# Editing a nanobody against a Pseudomonadota periplasmic protein

The target was a periplasmic protein from Pseudomonadota.

Target sequence: MPNRTRLLACAAFAVLASQALAFSYQGYLLTVRADLQQKMTARFGDKAGPRLAELAEALNGALKIADEAVRVERINQIANRARYVTDPQLWQSDDYWATPAEFTAIAAGDCEDYSLAKYFALRELGMPADKLRITYVRLLRQGRLENHMVLAYYPEPGAEPWVLDNLEKRFLPARERPDLTPVYSFNDDRVWKVQTGGDRELGSPQQLRKWRELLDRVDAEVRG

Starting nanobody, numbered sequentially rather than by an antibody scheme: QVQLQESGGGLVQAGGSLRLSCAASGNISSFKVLGWYRQAPGKERELVAGIIGESITDYADSVKGRFTISRDNAKNTVYLQMNSLKPEDTAVYYCAVGRSIDIDDLDEIDYWGQGTQVTVSS

Predicted structure:
């Protein structure tokens, strides 16, 4: 009786552990998958498939760059080739986050779409999450403050971050971006409020509905 | 044009609970910040709790774990559940909405409610 109960408990623990597996970035943008190309062609037209293939080739080329910061700059350049278009013009909605495959297929998007595409690409290339933060900023432009989103890259723990931005295409450290005031940031692990004197943790990114919905859509694209 | 009306304030003994409601007369779905702020006599207005975007919640350290902000999109209403109330929570509570994601920049708040008094007695 005790041995059979212990075996059932072991099986229950194994099932629970498997349910805790983190989202996998592997096998998404680096691979030229025919089914993903076909799906994107059906949705977005004949240029979609070739654009995904070109991205995969570019990302595989970037993977060969030994210097991490140079590789990050290359990812910024690749994603920044897309045309800026607002979400209402593209999706008939102001609250849709495109998947990296959708963004690539259309070759257009808004600031969220660029930042997310760069994040997913770097993660698939092996960048640890703790070196990256998707960052909500207030942007001072032409005397006006606007909501904007960028990707922050931290070369080392505690180091000054470098900014991947679709509006300022130069890859610059934060000290050279006085036009940006960061407000909130997140990665796979945490959400932060940016504050003078140190960032405050607000919890898990699982509280972000748009992030959860994005991960679900990307997961569906990966599984084919 | 949006008008915000707070309700649910009042007198409560320490340790008690209150639920504040903020009814909006216009559509608030386009605003990036929905928040509760408070002002005690002789003090500056301060953030209590906010929803940024549709899902980030931000709480003042003094209320974290005791207060919960929520929204009901069908009713166009924002709520503040206040539990384990302390005399230090005595203040006028204001509902606010803004298009700026910077919840701490009070000059960027687009609309304020008229306020509701919360008084916590010992």
């Amino acid at each position: 009786m005790p041995n059979r109960t212990r075996l059932l408990a072991c099986a229950a623990f194994a099932v629970l552990a498997s349910q805790a597996l983190a989202f996998s970035y592997q096998g998404y943008l680096l691979t030229v998958r025919a089914d993903l190309q076909q799906k994107m062609t059906a949705r977005f037209g004949d240029k979609a498939g070739p654009r995904l293939a070109e991205l995969a080739e570019a990302l595989n080329g970037a993977l060969k760059i030994a210097d991490e910061a140079v590789r990050v700059e290359r990812i910024n350049q690749i994603a920044n080739r897309a045309r800026y278009v607002t979400d209402p013009q593209l999706w008939q909605s102001d609250d849709y986050w495109a998947t990296p495959a959708e963004f690539t297929a259309i070759a257009a998007g808004d600031c969220e779409d660029y930042s997310l595409a760069k994040y997913f690409a770097l993660r698939e290339l092996g960048m640890p999450a703790d070196k990256l933060r998707i960052t909500y900023v207030r942007l001072l432009r032409q005397g006006r403050l606007e909501n904007h989103m960028v990707l922050a890259y931290y070369p080392e723990p505690g180091a000054e971050p470098w900014v991947l931005d679709n509006l300022e295409k130069r890859f610059l450290p934060a000290r050279e971006r006085p036009d940006l005031t960061p407000v909130y940031s997140f990665n796979d692990d945490r959400v932060w409020k940016v504050q003078t004197g140190g960032d405050r943790e607000l919890g898990s990114p699982q509280q972000l509905r748009k992030w959860r919905e994005l991960l679900d859509r990307v997961d569906a694209e990966v599984r084919g | 044009q949006v008008q915000l009306q707070e309700s649910g304030g009042g007198l409560v003994q320490a340790g008690g609970s209150l639920r504040l409601s903020c009814a909006a007369s216009g559509n608030i779905s386009s605003f990036k910040v929905l928040g509760w702020y408070r002002q005690a006599p002789g003090k500056e207005r301060e953030l209590v709790a906010g929803i940024i975007g549709e899902s980030i919640t931000d709480y003042a350290d003094s209320v974290k774990g005791r207060f919960t902000i929520s929204r009901d999109n069908a009713k166009n209403t924002v709520y503040l559940q206040m539990n384990s109330l302390k005399p230090e929570d005595t203040a006028v509570y204001y509902c606010a909405v803004g298009r700026s994601i910077d919840i701490d920049d009070l000059d960027e708040i687009d609309y304020w409610g008229q306020g509701t008094q919360v008084t916590v007695s010992s």

All structures and outcomes were computed, not measured, and each change in binding reflects how a predictive model rated the variant's interface.

## Trial 1: Y59R and S100Q

With Y59R in CDR2 and S100Q in CDR3, the binder ranked worse than the starting design. Its Y59 had made a backbone hydrogen bond to target R200, which R59 only grazed. Q100 gave up the serine's hydrogen bond to target R138, instead resting against target L145 and bonding to its backbone. Either lost bond could have contributed. The starting sequence remained the working design.

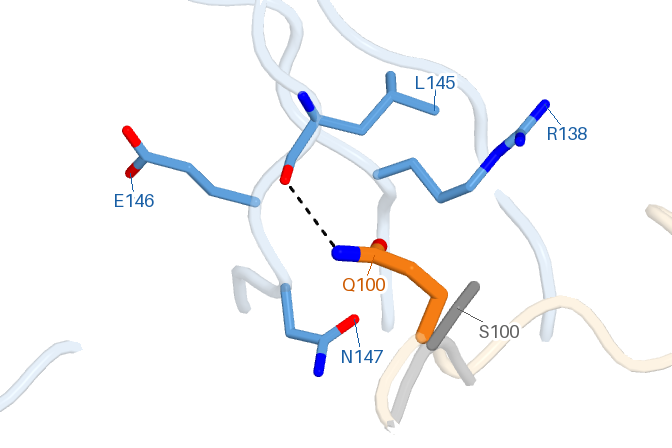
S100Q near target R138, L145, E146 and N147, with the old side chain in gray, the new one in orange and target residues in blue. Each close-up shows one of several predicted models, with close polar atoms joined by dashes; a bond that most other predictions lack is treated as absent in the text.

## Trial 2: I56V, T57R and I101G

The predicted effect of I56V and T57R in CDR2, together with I101G in CDR3, was strongly negative. Binder I56 had lain against target Y184 and L208, and I101 against target Y136, R138, N147 and V183, while T57 had made little contact. The variant could not be placed reliably. Stripping nonpolar surface from two packing sites was a plausible cause, and the edits were dropped.

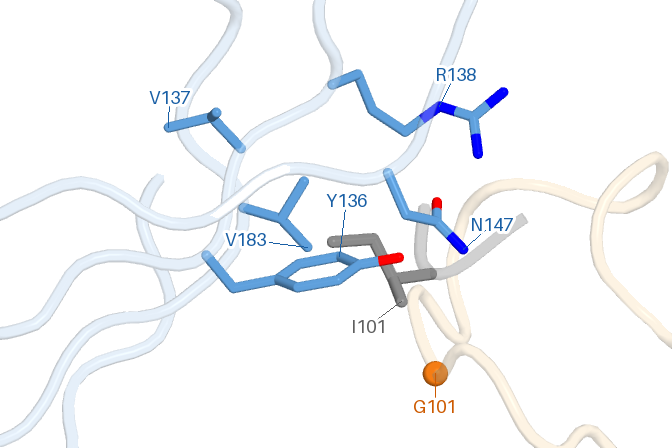
I101G beside target Y136, R138, N147 and V183.

## Trial 3: D104R

D104R, alone in CDR3, ranked far worse than the working design. The aspartate had formed a salt bridge with target K193. No dependable binding geometry emerged, but the charge reversal probably replaced attraction to that lysine with repulsion. D104 stayed.

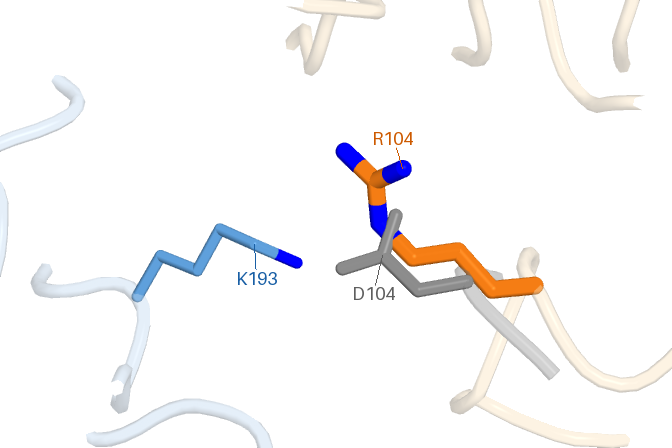
D104R and target K193.

## Trial 4: I103V and D104G

The CDR3 pair I103V and D104G was predicted to bind worse. Both isoleucine and valine at 103 only brushed target Y184 and K193, whereas glycine at 104 lost the salt bridge to K193. That loss seemed the likelier cause, in line with trial 3. Neither edit was kept.

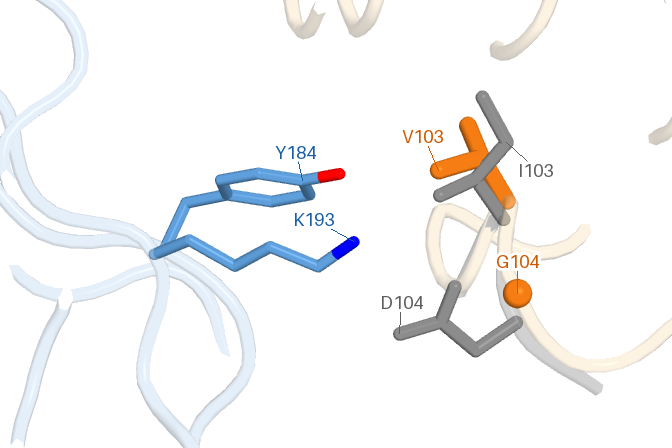
I103V and D104G near target Y184 and K193.

## Trial 5: E54R and Y59D

Combining E54R and Y59D in CDR2 had a negative predicted effect. Binder E54 had paired with target R209 while sitting near the like-charged target D95. R54 bridged to target D94 and D95 instead, and D59 preserved the backbone bond to target R200. The new bridges may not have made up for losing R209, though Y59D could also have mattered. Both edits were discarded.

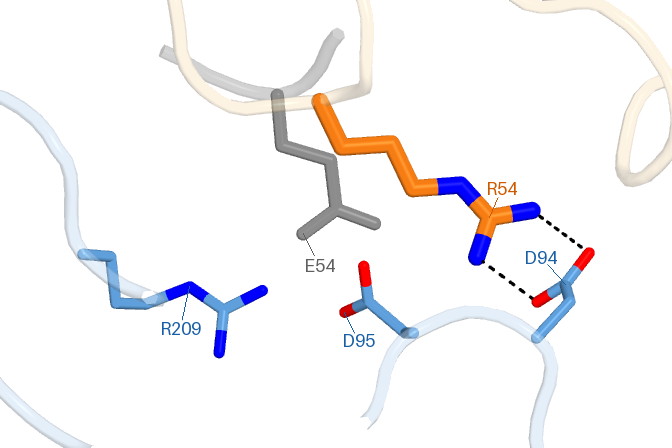
E54R among target D94, D95 and R209.

## Trial 6: S100M and I101W

With S100M and I101W in CDR3, the binder ranked better. Methionine traded the hydrogen bond to target R138 for packing along R138, L145, E146 and N147. Tryptophan still lay against target Y136 and N147 and retained the backbone bond to N147. Nearby, binder D102 gained a salt bridge to target R138. The broad aromatic ring may have suited these strands, but neither edit was tested alone. Both entered the working design.

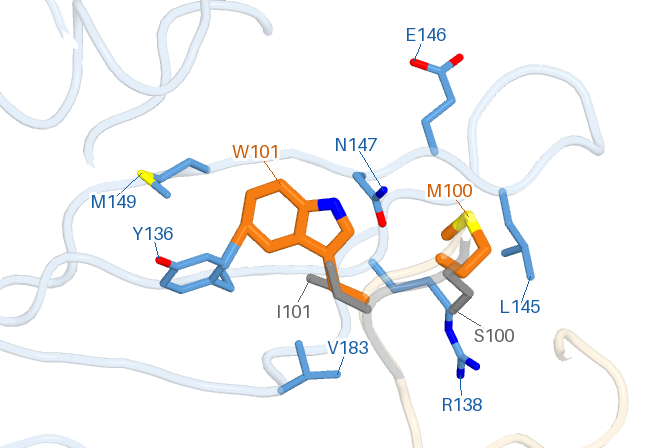
S100M and I101W with target Y136, R138, L145, N147 and V183.

## Trial 7: M100Q and I103L

M100Q and I103L, both in CDR3, gave a variant predicted to bind far worse. Glutamine replaced methionine's packing with a hydrogen bond to the backbone of target L145, and L103 lost a marginal contact with target Y184. Binder Y59 and D61 also lost their bonds to target R200, suggesting a disturbance beyond CDR3. The working design was unchanged.

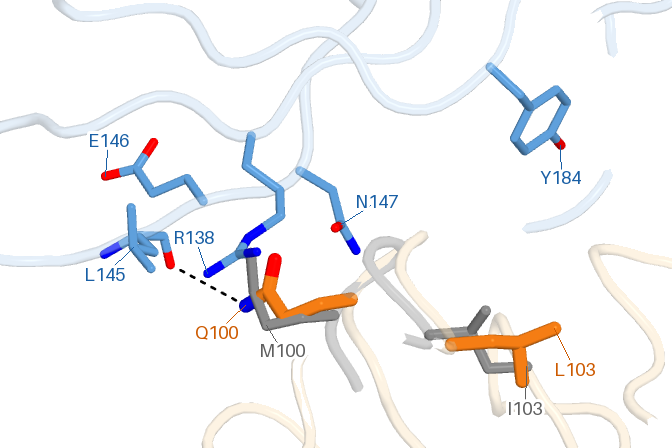
M100Q and I103L with target R138, L145, E146, N147 and Y184.

## Trial 8: E54L and R99Y

E54L in CDR2 with R99Y in CDR3 ranked far worse. Leucine rested against target D95 but could not form the salt bridge to target R209. Y99 kept the backbone bond to target N147. The contacts pointed toward the missing negative charge at 54, without excluding a cost from R99Y. Neither was carried forward.

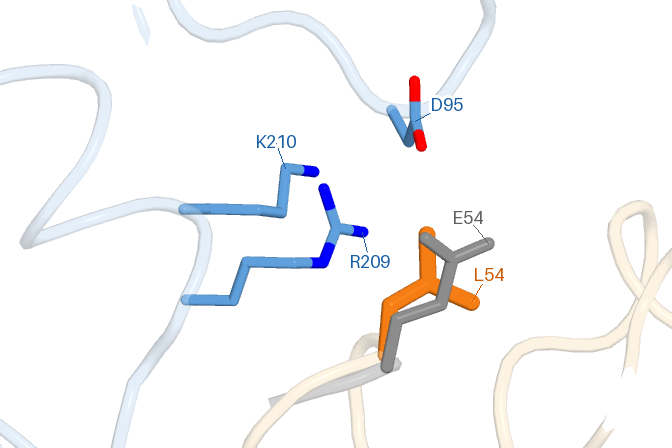
E54L near target D95, R209 and K210.

## Trial 9: G53L

The predicted effect of G53L in CDR2 was positive. Glycine had made no consistent contact, whereas leucine reached target Y136, Y184 and L208, probably covering an underused nonpolar patch. Its neighbors adjusted: E54 gained a salt bridge to target K210, S55 bonded to the backbone of target Q207, and I56 exchanged the two target tyrosines for L202. L53 joined the working design.

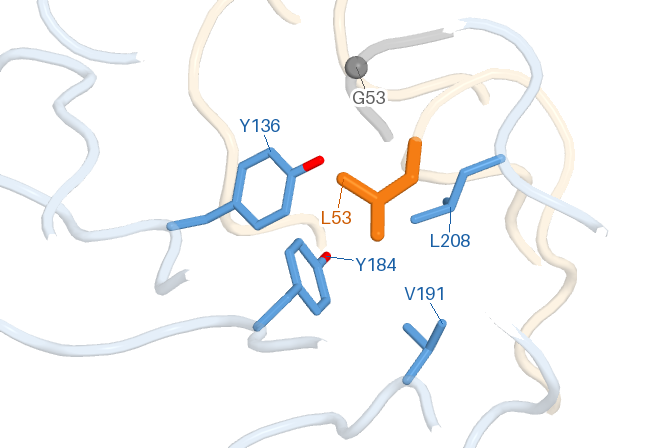
G53L with target Y136, Y184, V191 and L208.

## Trial 10: E54R

On its own, E54R was predicted to bind worse. Glutamate had bridged to target R209 and K210. Arginine paired with target D95 but lost both bridges and brought positive charge near R209. The target's basic pair apparently mattered more than its aspartate, and E54 stayed.

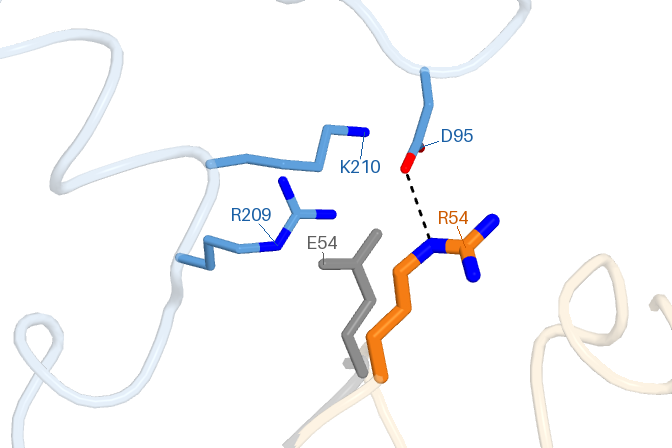
E54R beside target D95, R209 and K210.

## Trial 11: S55V and I56F

S55V and I56F in CDR2 ranked about level with the working design. Valine touched target Q207 but lost serine's hydrogen bond to its backbone. Phenylalanine kept isoleucine's contacts with target V191, L202, Q207 and L208 and added G203. A gain and a loss may have canceled, and the pair was not adopted.

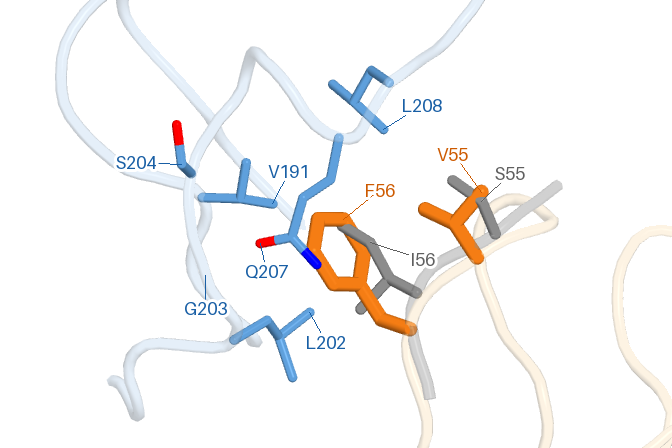
S55V and I56F with target V191, L202, G203, Q207 and L208.

## Trial 12: L34V

L34V in CDR1 had an essentially neutral predicted effect. Neither side chain engaged the target consistently, which probably explained the tolerance, although binder W101 gained contact with target Y184. The working design kept L34.

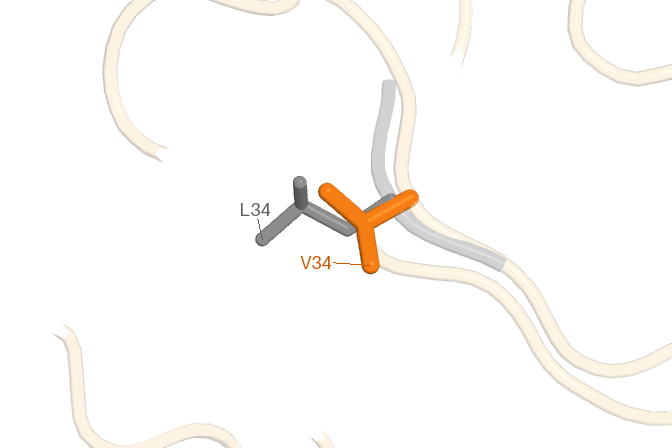
L34V, with no target residue close enough to draw.

## Trial 13: K32L, L53G and W101V

K32L in CDR1, L53G in CDR2 and W101V in CDR3 together ranked far worse, and the binder's placement was uncertain. K32L removed a positive charge near target K210. The other edits shrank L53, which had covered target Y136, Y184 and L208, and W101, which had lain against target Y136, N147 and V183. Lost packing probably outweighed any electrostatic relief. All three were dropped.

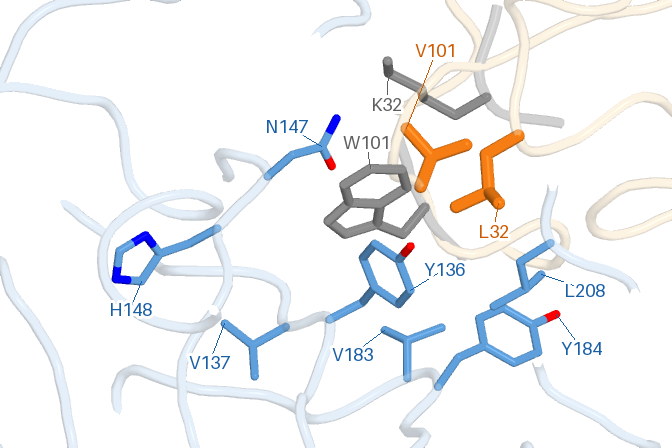
W101V and K32L with target Y136, N147, H148, V183, Y184 and L208.

## Trial 14: L34V, I56F and M100S

The combination of L34V, I56F and M100S was predicted to bind better. V34 stayed clear of the interface, F56 again extended its packing to target G203, and S100 exchanged methionine's packing for the original hydrogen bond to target R138. Unlike in trial 11, binder S55 kept its bond to target Q207. Since L34V alone had been neutral, the other two edits were the likelier contributors, though neither was isolated. All three were kept.

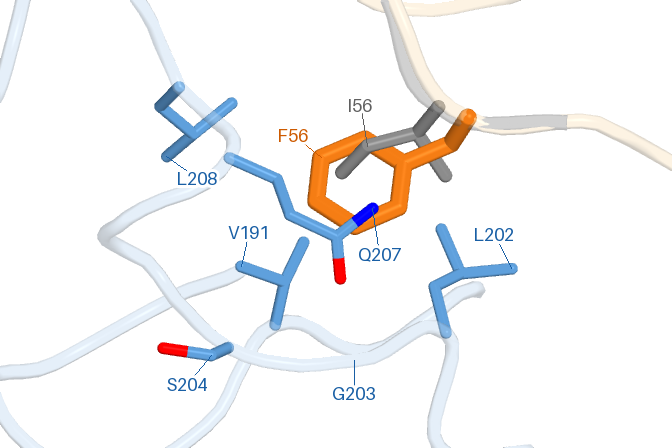
I56F with target V191, L202, G203, S204, Q207 and L208.

## Final design

The best design came from trial 14. It carried L34V, G53L, I56F and I101W, ranked far better than the start, and had a confidently predicted interface.

Final sequence: QVQLQESGGGLVQAGGSLRLSCAASGNISSFKVVGWYRQAPGKERELVAGIILESFTDYADSVKGRFTISRDNAKNTVYLQMNSLKPEDTAVYYCAVGRSWDIDDLDEIDYWGQGTQVTVSS

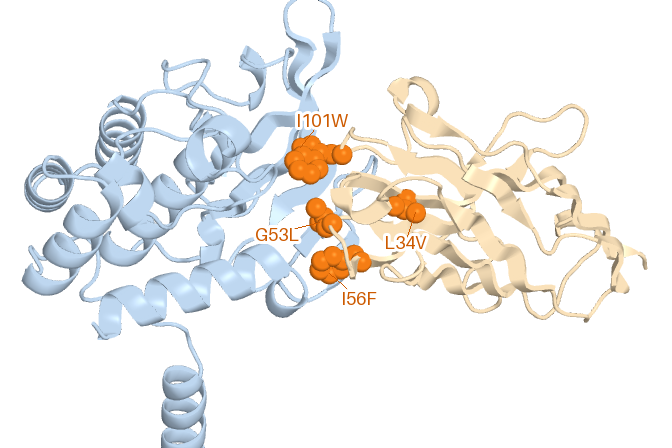
The final complex, with the target in pale blue, the binder in pale orange and side chains that differ from the start as orange spheres.

## What this target wants from a binder

The predictions favored sizable nonpolar side chains at three binder positions: leucine at 53 against target Y136, Y184 and L208, phenylalanine at 56 around target V191, L202 and L208, and tryptophan at 101 against target Y136, N147 and Y184. Only the leucine's benefit was shown by a single edit.

They also favored acidic residues facing the target's positive charges, most clearly E54 opposite target R209 and D104 opposite target K193. Binder D58 bridged to target K193 and R200, and E108 to target R138, but neither was varied. Serines at 55 and 100 supplied hydrogen bonds, while position 34 accepted leucine or valine.

The predictions disfavored arginine at 54 or 104. Combined edits also argued, less directly, against neutralizing those acids, placing glutamine at 100, or shrinking the side chains at 53, 56 and 101.